# Design review: a minibinder for a bacterial tetratricopeptide repeat protein

Target, a tetratricopeptide repeat protein or one domain of it: MEERSENLEPETRNSKPMEHPTDEEEALSALKGEDRELAATAEAMLWSIWCRSGDREVDLIFRVGVDAMQERRLEDAEHAFGKVITMAPEFAEGWNKRATVRYLRKNFSGSITDCQETLKRNPNHFGAASGQGLCHLSLNEAREAAVCFRRALDIHPHLEGARHNLALAEEEGGGSGYLH

Starting binder, 64 residues: MTLKEFEELAEEFFKLLAKFEKKYPEEAEESDTVQLGKFTYDTGDPLAEQAMKEAIEYIKEKLK

The predicted pose of the binder on its target:
Amino acid sequence: MEERSENLEPETRNSKPMEHPTDEEEALSALKGEDRELAATAEAMLWSIWCRSGDREVDLIFRVGVDAMQERRLEDAEHAFGKVITMAPEFAEGWNKRATVRYLRKNFSGSITDCQETLKRNPNHFGAASGQGLCHLSLNEAREAAVCFRRALDIHPHLEGARHNLALAEEEGGGSGYLH
Amino acid sequence: MTLKEFEELAEEFFKLLAKFEKKYPEEAEESDTVQLGKFTYDTGDPLAEQAMKEAIEYIKEKLK
């Protein structure tokens, strides 16, 4: 049972100061603020929004894929998310979850393609931007990885994993130790 | 889970991961459990809490 549910009731009255984001735009704005606790709440809300397709049948198959992934049944997970994509090709999270499974299966090229399809549908998907960076690192493509991690951090400056990985990519891509 | 609790979990995970990578670098790279923990933290995926907990327990057992 890995789907976190932030049991938040919307704060709809007075938006000043922002105590809790109530929609996707507010959550994206809160990610960029200096209040780390608000940013963490906003992140959880964004994932909750992004993980729902709006179609009950699609969401059921999506859950099957998530469960398979958590049980490390990666082939089953990839097939389930492939079906989600076929049924709801505009549902960005279907593409993102298949990218995740493909990364774990070490299909880095396929994962990059699916990260790109995610970002076409949801340009604010910091998870897909970071995941694409991880794929490029795994392919020893440090410069490409750094671009992806910077994109993730532009969306979500508090994504510490991406920050750490950007530093790694810049050390490897710099290659400055070979200047002689 | 609160932000503080998540940060403490992540700190524990990365301390253990650093030791594990130094002592058993090949196993760390090849373990699906370890890699899922890293991936979900790095991307913010909502599986991060569970994946990191599982990775922590796995690494602790290997470092005994």
């Amino acid at each position: 049972m890995e789907e976190r549910s932030e049991n938040l009731e919307p704060e709809t009255r007075n938006s000043k100061p922002m105590e809790h984001p109530t929609d996707e735009e507010e959550a994206l704005s809160a990610l960029k603020g200096e209040d780390r606790e608000l940013a963490a709440t906003a992140e959880a809300m964004l994932w909750s929004i992004w993980c729902r397709s709006g179609d009950r049948e699609v969401d059921l198959i999506f859950r099957v894929g998530v469960d398979a992934m958590q049980e490390r049944r990666l082939e089953d997970a990839e097939h389930a998310f492939g079906k989600v994509i076929t049924m709801a090709p505009e549902f960005a999270e279907g593409w993102n979850k298949r990218a995740t499974v493909r990364y774990l299966r070490k299909n880095f090229s396929g994962s990059i393609t699916d990260c790109q399809e995610t970002l076409k549908r949801n340009p604010n998907h910091f998870g897909a931007a970071s995941g694409q960076g991880l794929c490029h690192l795994s392919l020893n493509e440090a410069r490409e990885a750094a671009v992806c991690f910077r994109r993730a951090l532009d969306i979500h400056p508090h994504l510490e994993g991406a920050r750490h990985n950007l530093a790694l990519a810049e050390e490897e891509g710099g290659g400055s130790g070979y200047l002689h | 889970m609160t932000l503080k609790e998540f940060e403490e979990l992540a700190e524990e995970f990365f301390k253990l991961l650093a030791k594990f990578e130094k002592k058993y670098p090949e196993e760390a790279e090849e373990s699906d459990t370890v890699q899922l923990g890293k991936f979900t933290y790095d991307t913010g995926d909502p599986l991060a809490e569970q994946a990191m907990k599982e990775a922590i327990e796995y690494i602790k057992e290997k470092l005994k």

The site is mostly helical. The starting binder's helix 1 meets target R36 and E37, while helix 3 lies against target T100, Y103, L104, S130 and L134. The following loop and helix 4 reach target W47, K97, M69, Q70 and R72. All structures and binding outcomes here are computed, not measured. Mutations are always in the binder.

Design 1. D42N, E54D and K62E modify the starting binder, the first lead. In helix 3, D42 hydrogen-bonds to target S130 and N165 and packs against L134 and G161. In helix 4, E54 pairs with target R72, and K62 has no lasting contact. It would seem that the mutations leave predicted affinity higher. N42 and D54 keep the same partners, so the contacts do not explain the gain, though a neutral amide may be easier to bury than a carboxylate. All three carry forward as the current lead.

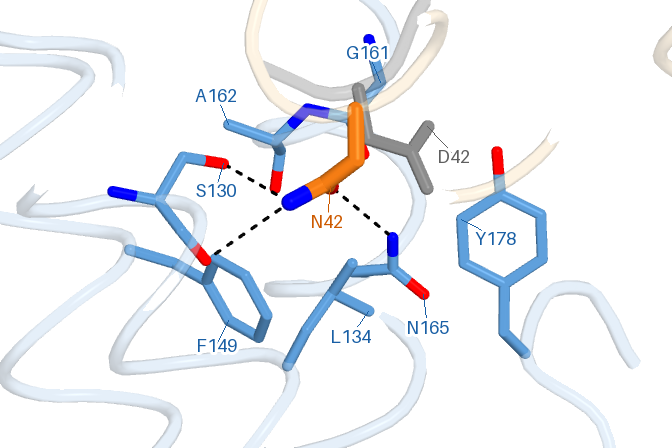
D42N near target S130, L134, G161 and N165, with the old side chain gray, the new one orange and target residues blue. Dashes in these pictures mark polar contacts in a single prediction; the discussion ignores those that don't recur across predictions.

Design 2. N42D and D54E restore the original residues facing target S130 and R72, while M52L changes a helix 4 position with no steady contact. According to the structural model, the set decreases binding. D42 adds hydrogen bonds to target S130 and the A162 backbone, E54 keeps the salt bridge, and L52 remains uninvolved. The cost of burying a charge could outweigh those extra bonds, but position 42 is not tested alone.

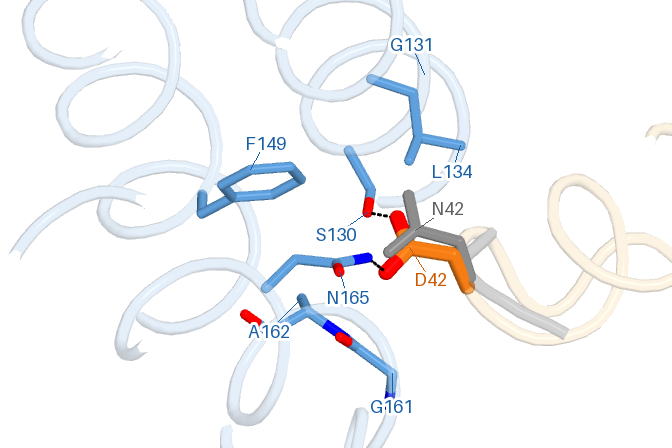
N42D beside target S130, L134, A162 and N165.

Design 3. F14L replaces a helix 1 ring that grazes target H164. E29D shortens a helix 2 acid that holds target K106 by a salt bridge and a backbone hydrogen bond. As a variant of the current lead, this is predicted to be a much weaker binder. The pose shifts, and neither new residue keeps a steady contact. F14 may support the binder's own fold, although the two effects cannot be separated.

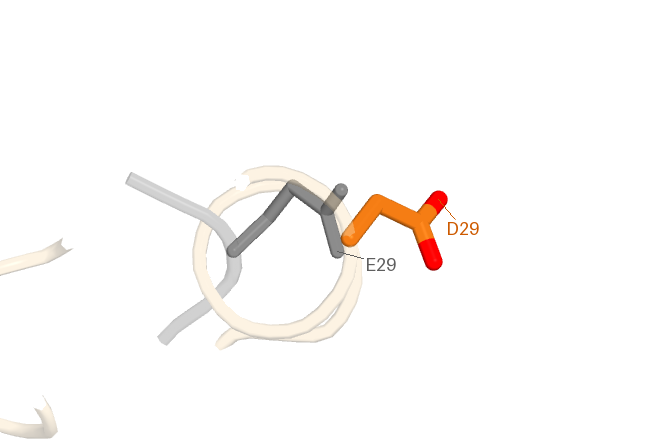
E29D, with the old binder laid onto the new pose and no target residue near enough to draw.

Design 4. E7Y replaces the helix 1 acid paired with target R36, and L36I alters a helix 3 leucine lying against target R72 and L104. The computed verdict is strongly destabilizing for binding, and the model cannot place the binder with confidence. Tyrosine cannot form the salt bridge, and β-branched isoleucine may fit the helix less well. Either could contribute.

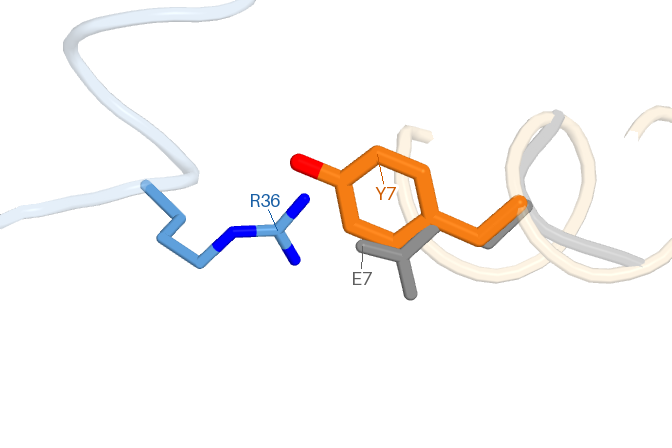
E7Y near target R36, with the variant laid onto the earlier pose.

Design 5. F39T and N42T both change helix 3. F39 packs against target T100, Y103, G131 and L134, and N42 bonds to target S130 and N165. Benchmarked against the current lead, the variant ranks far lower for predicted binding. No reliable pose emerges. Threonine probably lacks both the bulk of the ring and the reach of the amide.

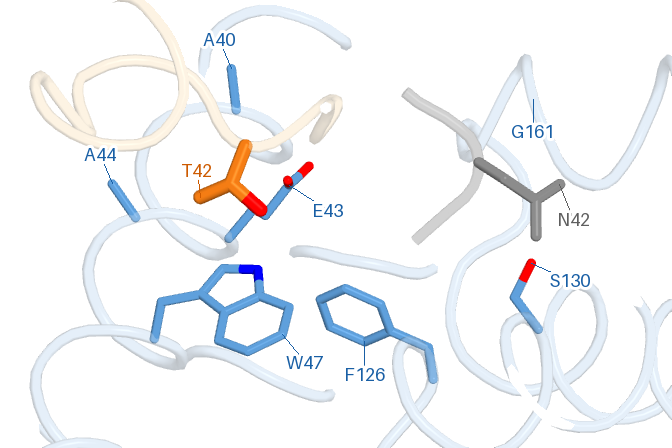
N42T laid onto the earlier pose, near target W47, F126, S130 and G161.

Design 6. G44A and D45K alter the loop. The G44 backbone hydrogen-bonds to target W47, while D45 rests on that ring and pairs with target K97, close to the like-charged E93. It would seem that these mutations leave predicted affinity much lower, with the binder's placement uncertain. The turn may need glycine's backbone freedom, and lysine would be expected to repel target K97.

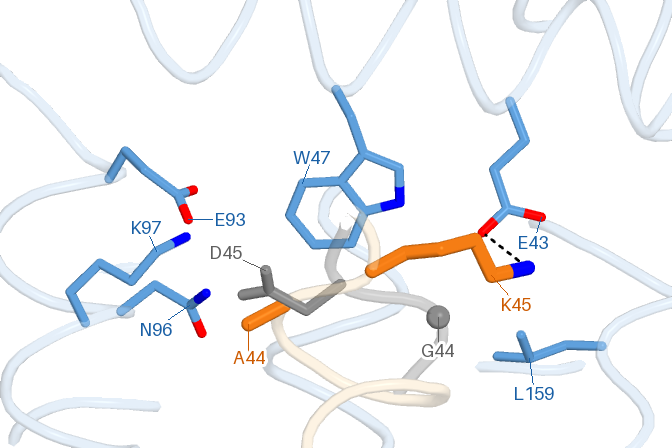
G44A and D45K near target W47, E93 and K97.

Design 7. E7D shortens the acid paired with target R36, and L47F enlarges a helix 4 side chain touching target M69 and Q70. According to the structural model, the pair sharply decreases binding. No dependable pose remains to inspect. Aspartate retains the charge, so crowding by the rigid ring is a plausible, unproven cause.

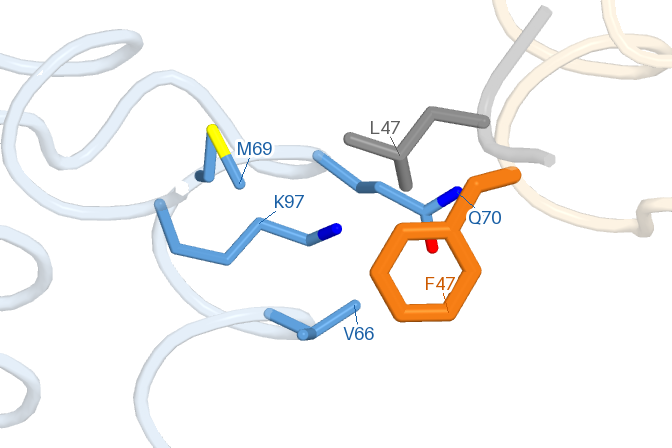
L47F laid onto the earlier pose, near target V66, M69 and Q70.

Design 8. E7S removes the charge facing target R36, and F14Y adds a hydroxyl to the ring that brushes target H164. This variant of the current lead is modelled as a far weaker binder. The pose moves, and both positions lose touch with the target. The missing salt bridge may matter, as may disturbed packing around binder position 14.

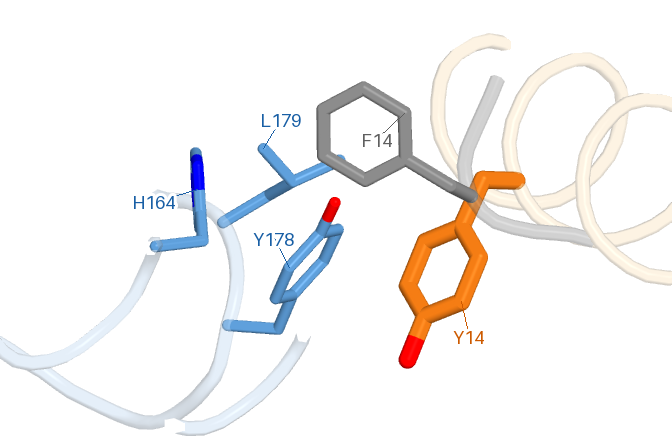
F14Y near target H164, Y178 and L179.

Design 9. F39L, P46L and L47K change three nonpolar contacts. F39 lies against target T100, Y103, G131 and L134, P46 against target W47, and L47 against target M69 and Q70. For binding, the predicted verdict is heavily destabilizing. In a shifted pose, L39 reaches target Y103, L104 and L134, L46 only skims target Q70, and K47 finds no steady partner. Binder D54 also loses target R72. Poorer nonpolar packing across several positions is the likely cause.

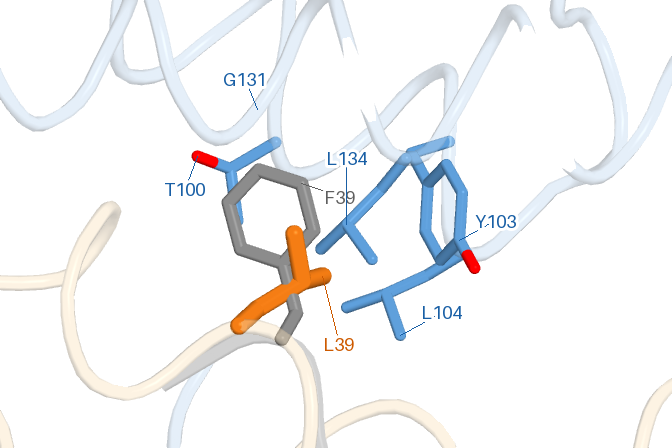
F39L among target T100, Y103, L104, G131 and L134.

Design 10. E29P replaces the acid bound to target K106, and K38N changes a helix 3 residue with no persistent contact. Against the current lead, the variant ranks much lower for computed binding and has no trustworthy pose. Proline removes the charge and constrains the backbone, either of which could disrupt the K106 contact. K38N may also contribute.

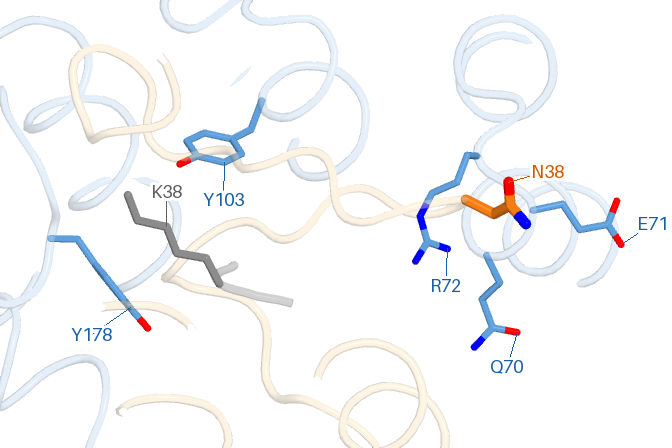
K38N laid onto the earlier pose, near target Q70, R72 and Y103.

Design 11. E29D again shortens the acid bound to target K106, now alongside Y41H, which replaces a helix 3 ring packed against target G161. It would seem that the pair leaves predicted affinity much higher. D29 keeps both interactions with K106, while H41 barely meets G161. Binder D32, N42 and L47 gain packing against target L74, S130 and V66 respectively, although binder T43 loses S130. The smaller ring may let the binder settle more closely, but neither mutation is isolated. Aspartate can evidently work at 29, which casts suspicion on F14L in design 3. Both mutations join the current lead.

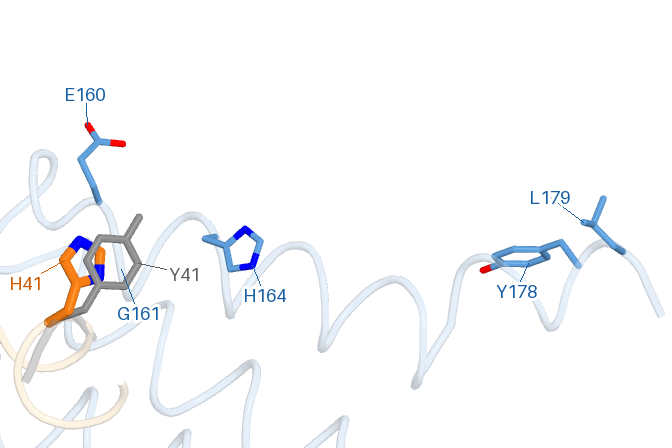
Y41H near target E160, G161 and H164.

Design 12. E7S removes the acid paired with target R36, D32S trims a helix 3 residue lying against target R72 and L74, and D45E lengthens the partner of target K97. According to the structural model, the set greatly decreases binding. S7 loses R36, and S32 only just reaches R72. E45 keeps its salt bridge and adds hydrogen bonds to target N96 and T100, while binder L47 loses target V66. The losses appear to outweigh the new bonds.

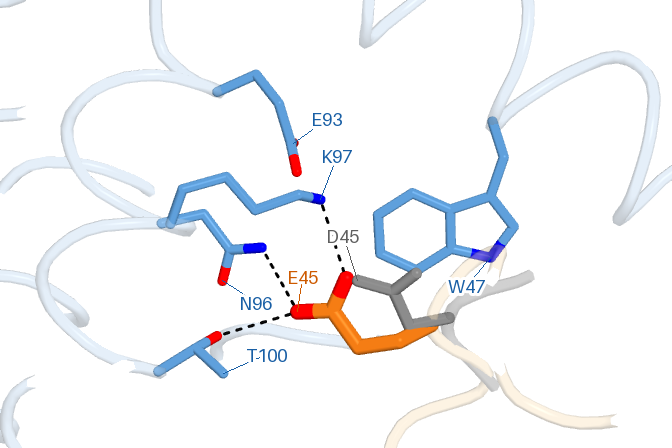
D45E among target W47, E93, N96, K97 and T100.

Design 13. L3A trims a helix 1 contact with target R36 and E37, E7D shortens the partner of R36, and D45A removes the acid between target K97 and E93. This variant is expected to bind more weakly than the current lead. A3 still touches R36 and bonds to E37 through its backbone, and D7 keeps the salt bridge. A45 retains only target W47, and binder T33 and L47 lose packing on target R72 and V66. Giving up K97 may cost more than escaping E93 returns.

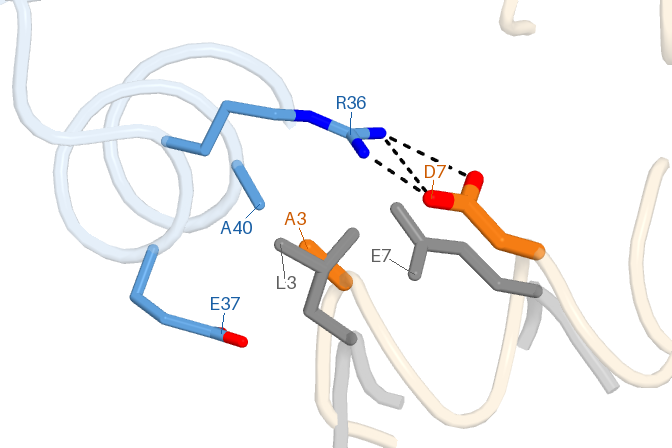
L3A and E7D beside target R36, E37 and A40.

Design 14. D29W, L36M and G44Y replace the acid bound to target K106, the leucine now against target M69 and L104, and the glycine bonded to target W47. The modelled verdict is severely destabilizing for binding, and no pose is credible. A lost charge and a bulky ring in the turn are both plausible causes, leaving methionine's effect unknown.

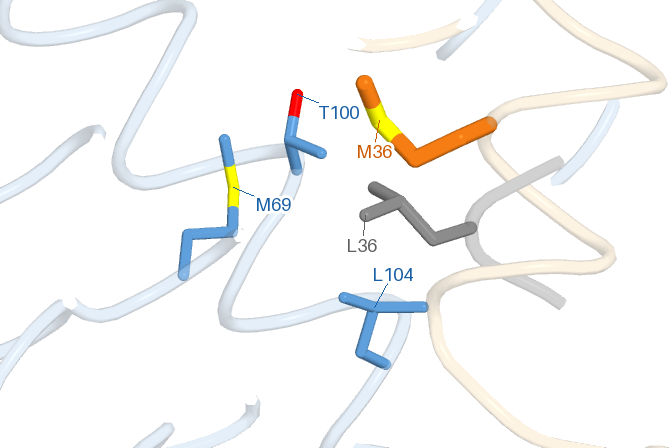
L36M laid onto the earlier pose, near target M69, T100 and L104.

Design 15. L3V shortens the side chain against target R36 and E37, and F39Y adds a hydroxyl to the ring against target T100, Y103, G131 and L134. Benchmarked against the current lead, the variant ranks about equally for predicted binding. Both residues keep their partners, and V3 adds a backbone hydrogen bond to E37. Preserved packing probably explains the tolerance. Neither mutation is carried forward.

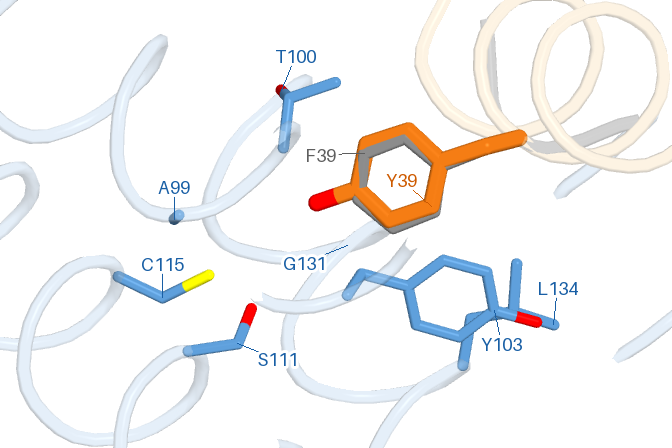
F39Y beside target T100, Y103, G131 and L134.

The best overall is design 11, which carries E29D, Y41H, D42N, E54D and K62E. It has a confidently modelled interface and is predicted to bind far better than the starting binder.

Final sequence: MTLKEFEELAEEFFKLLAKFEKKYPEEADESDTVQLGKFTHNTGDPLAEQAMKDAIEYIKEELK

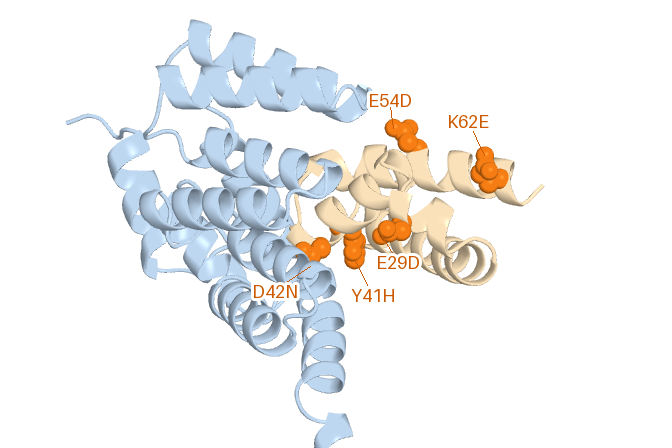
The final complex, with the target pale blue, the binder pale orange and side chains that differ from the start as orange spheres.

For this target, the predictions favor an aromatic ring at binder position 39, phenylalanine or tyrosine, against target Y103 and L134. They favor leucines at 36 and 47 for the surface around target L104, M69 and V66, and asparagine at 42 for target S130 and N165. The binder's G44, D45 and P46 are best kept together against target W47. Acids at binder positions 7, 29 and 45 suit target R36, K106 and K97, while binder D32 and T33 cover target R72. Histidine is favored at 41, and position 3 accepts leucine or valine.

The predictions argue against removing those acids, enlarging G44, losing the ring at 39, placing bulk or charge at 47, or disturbing F14 despite its slight contact. Extra hydrogen bonds do not reliably improve predicted binding. Every design combines mutations, so each single-position preference remains an inference.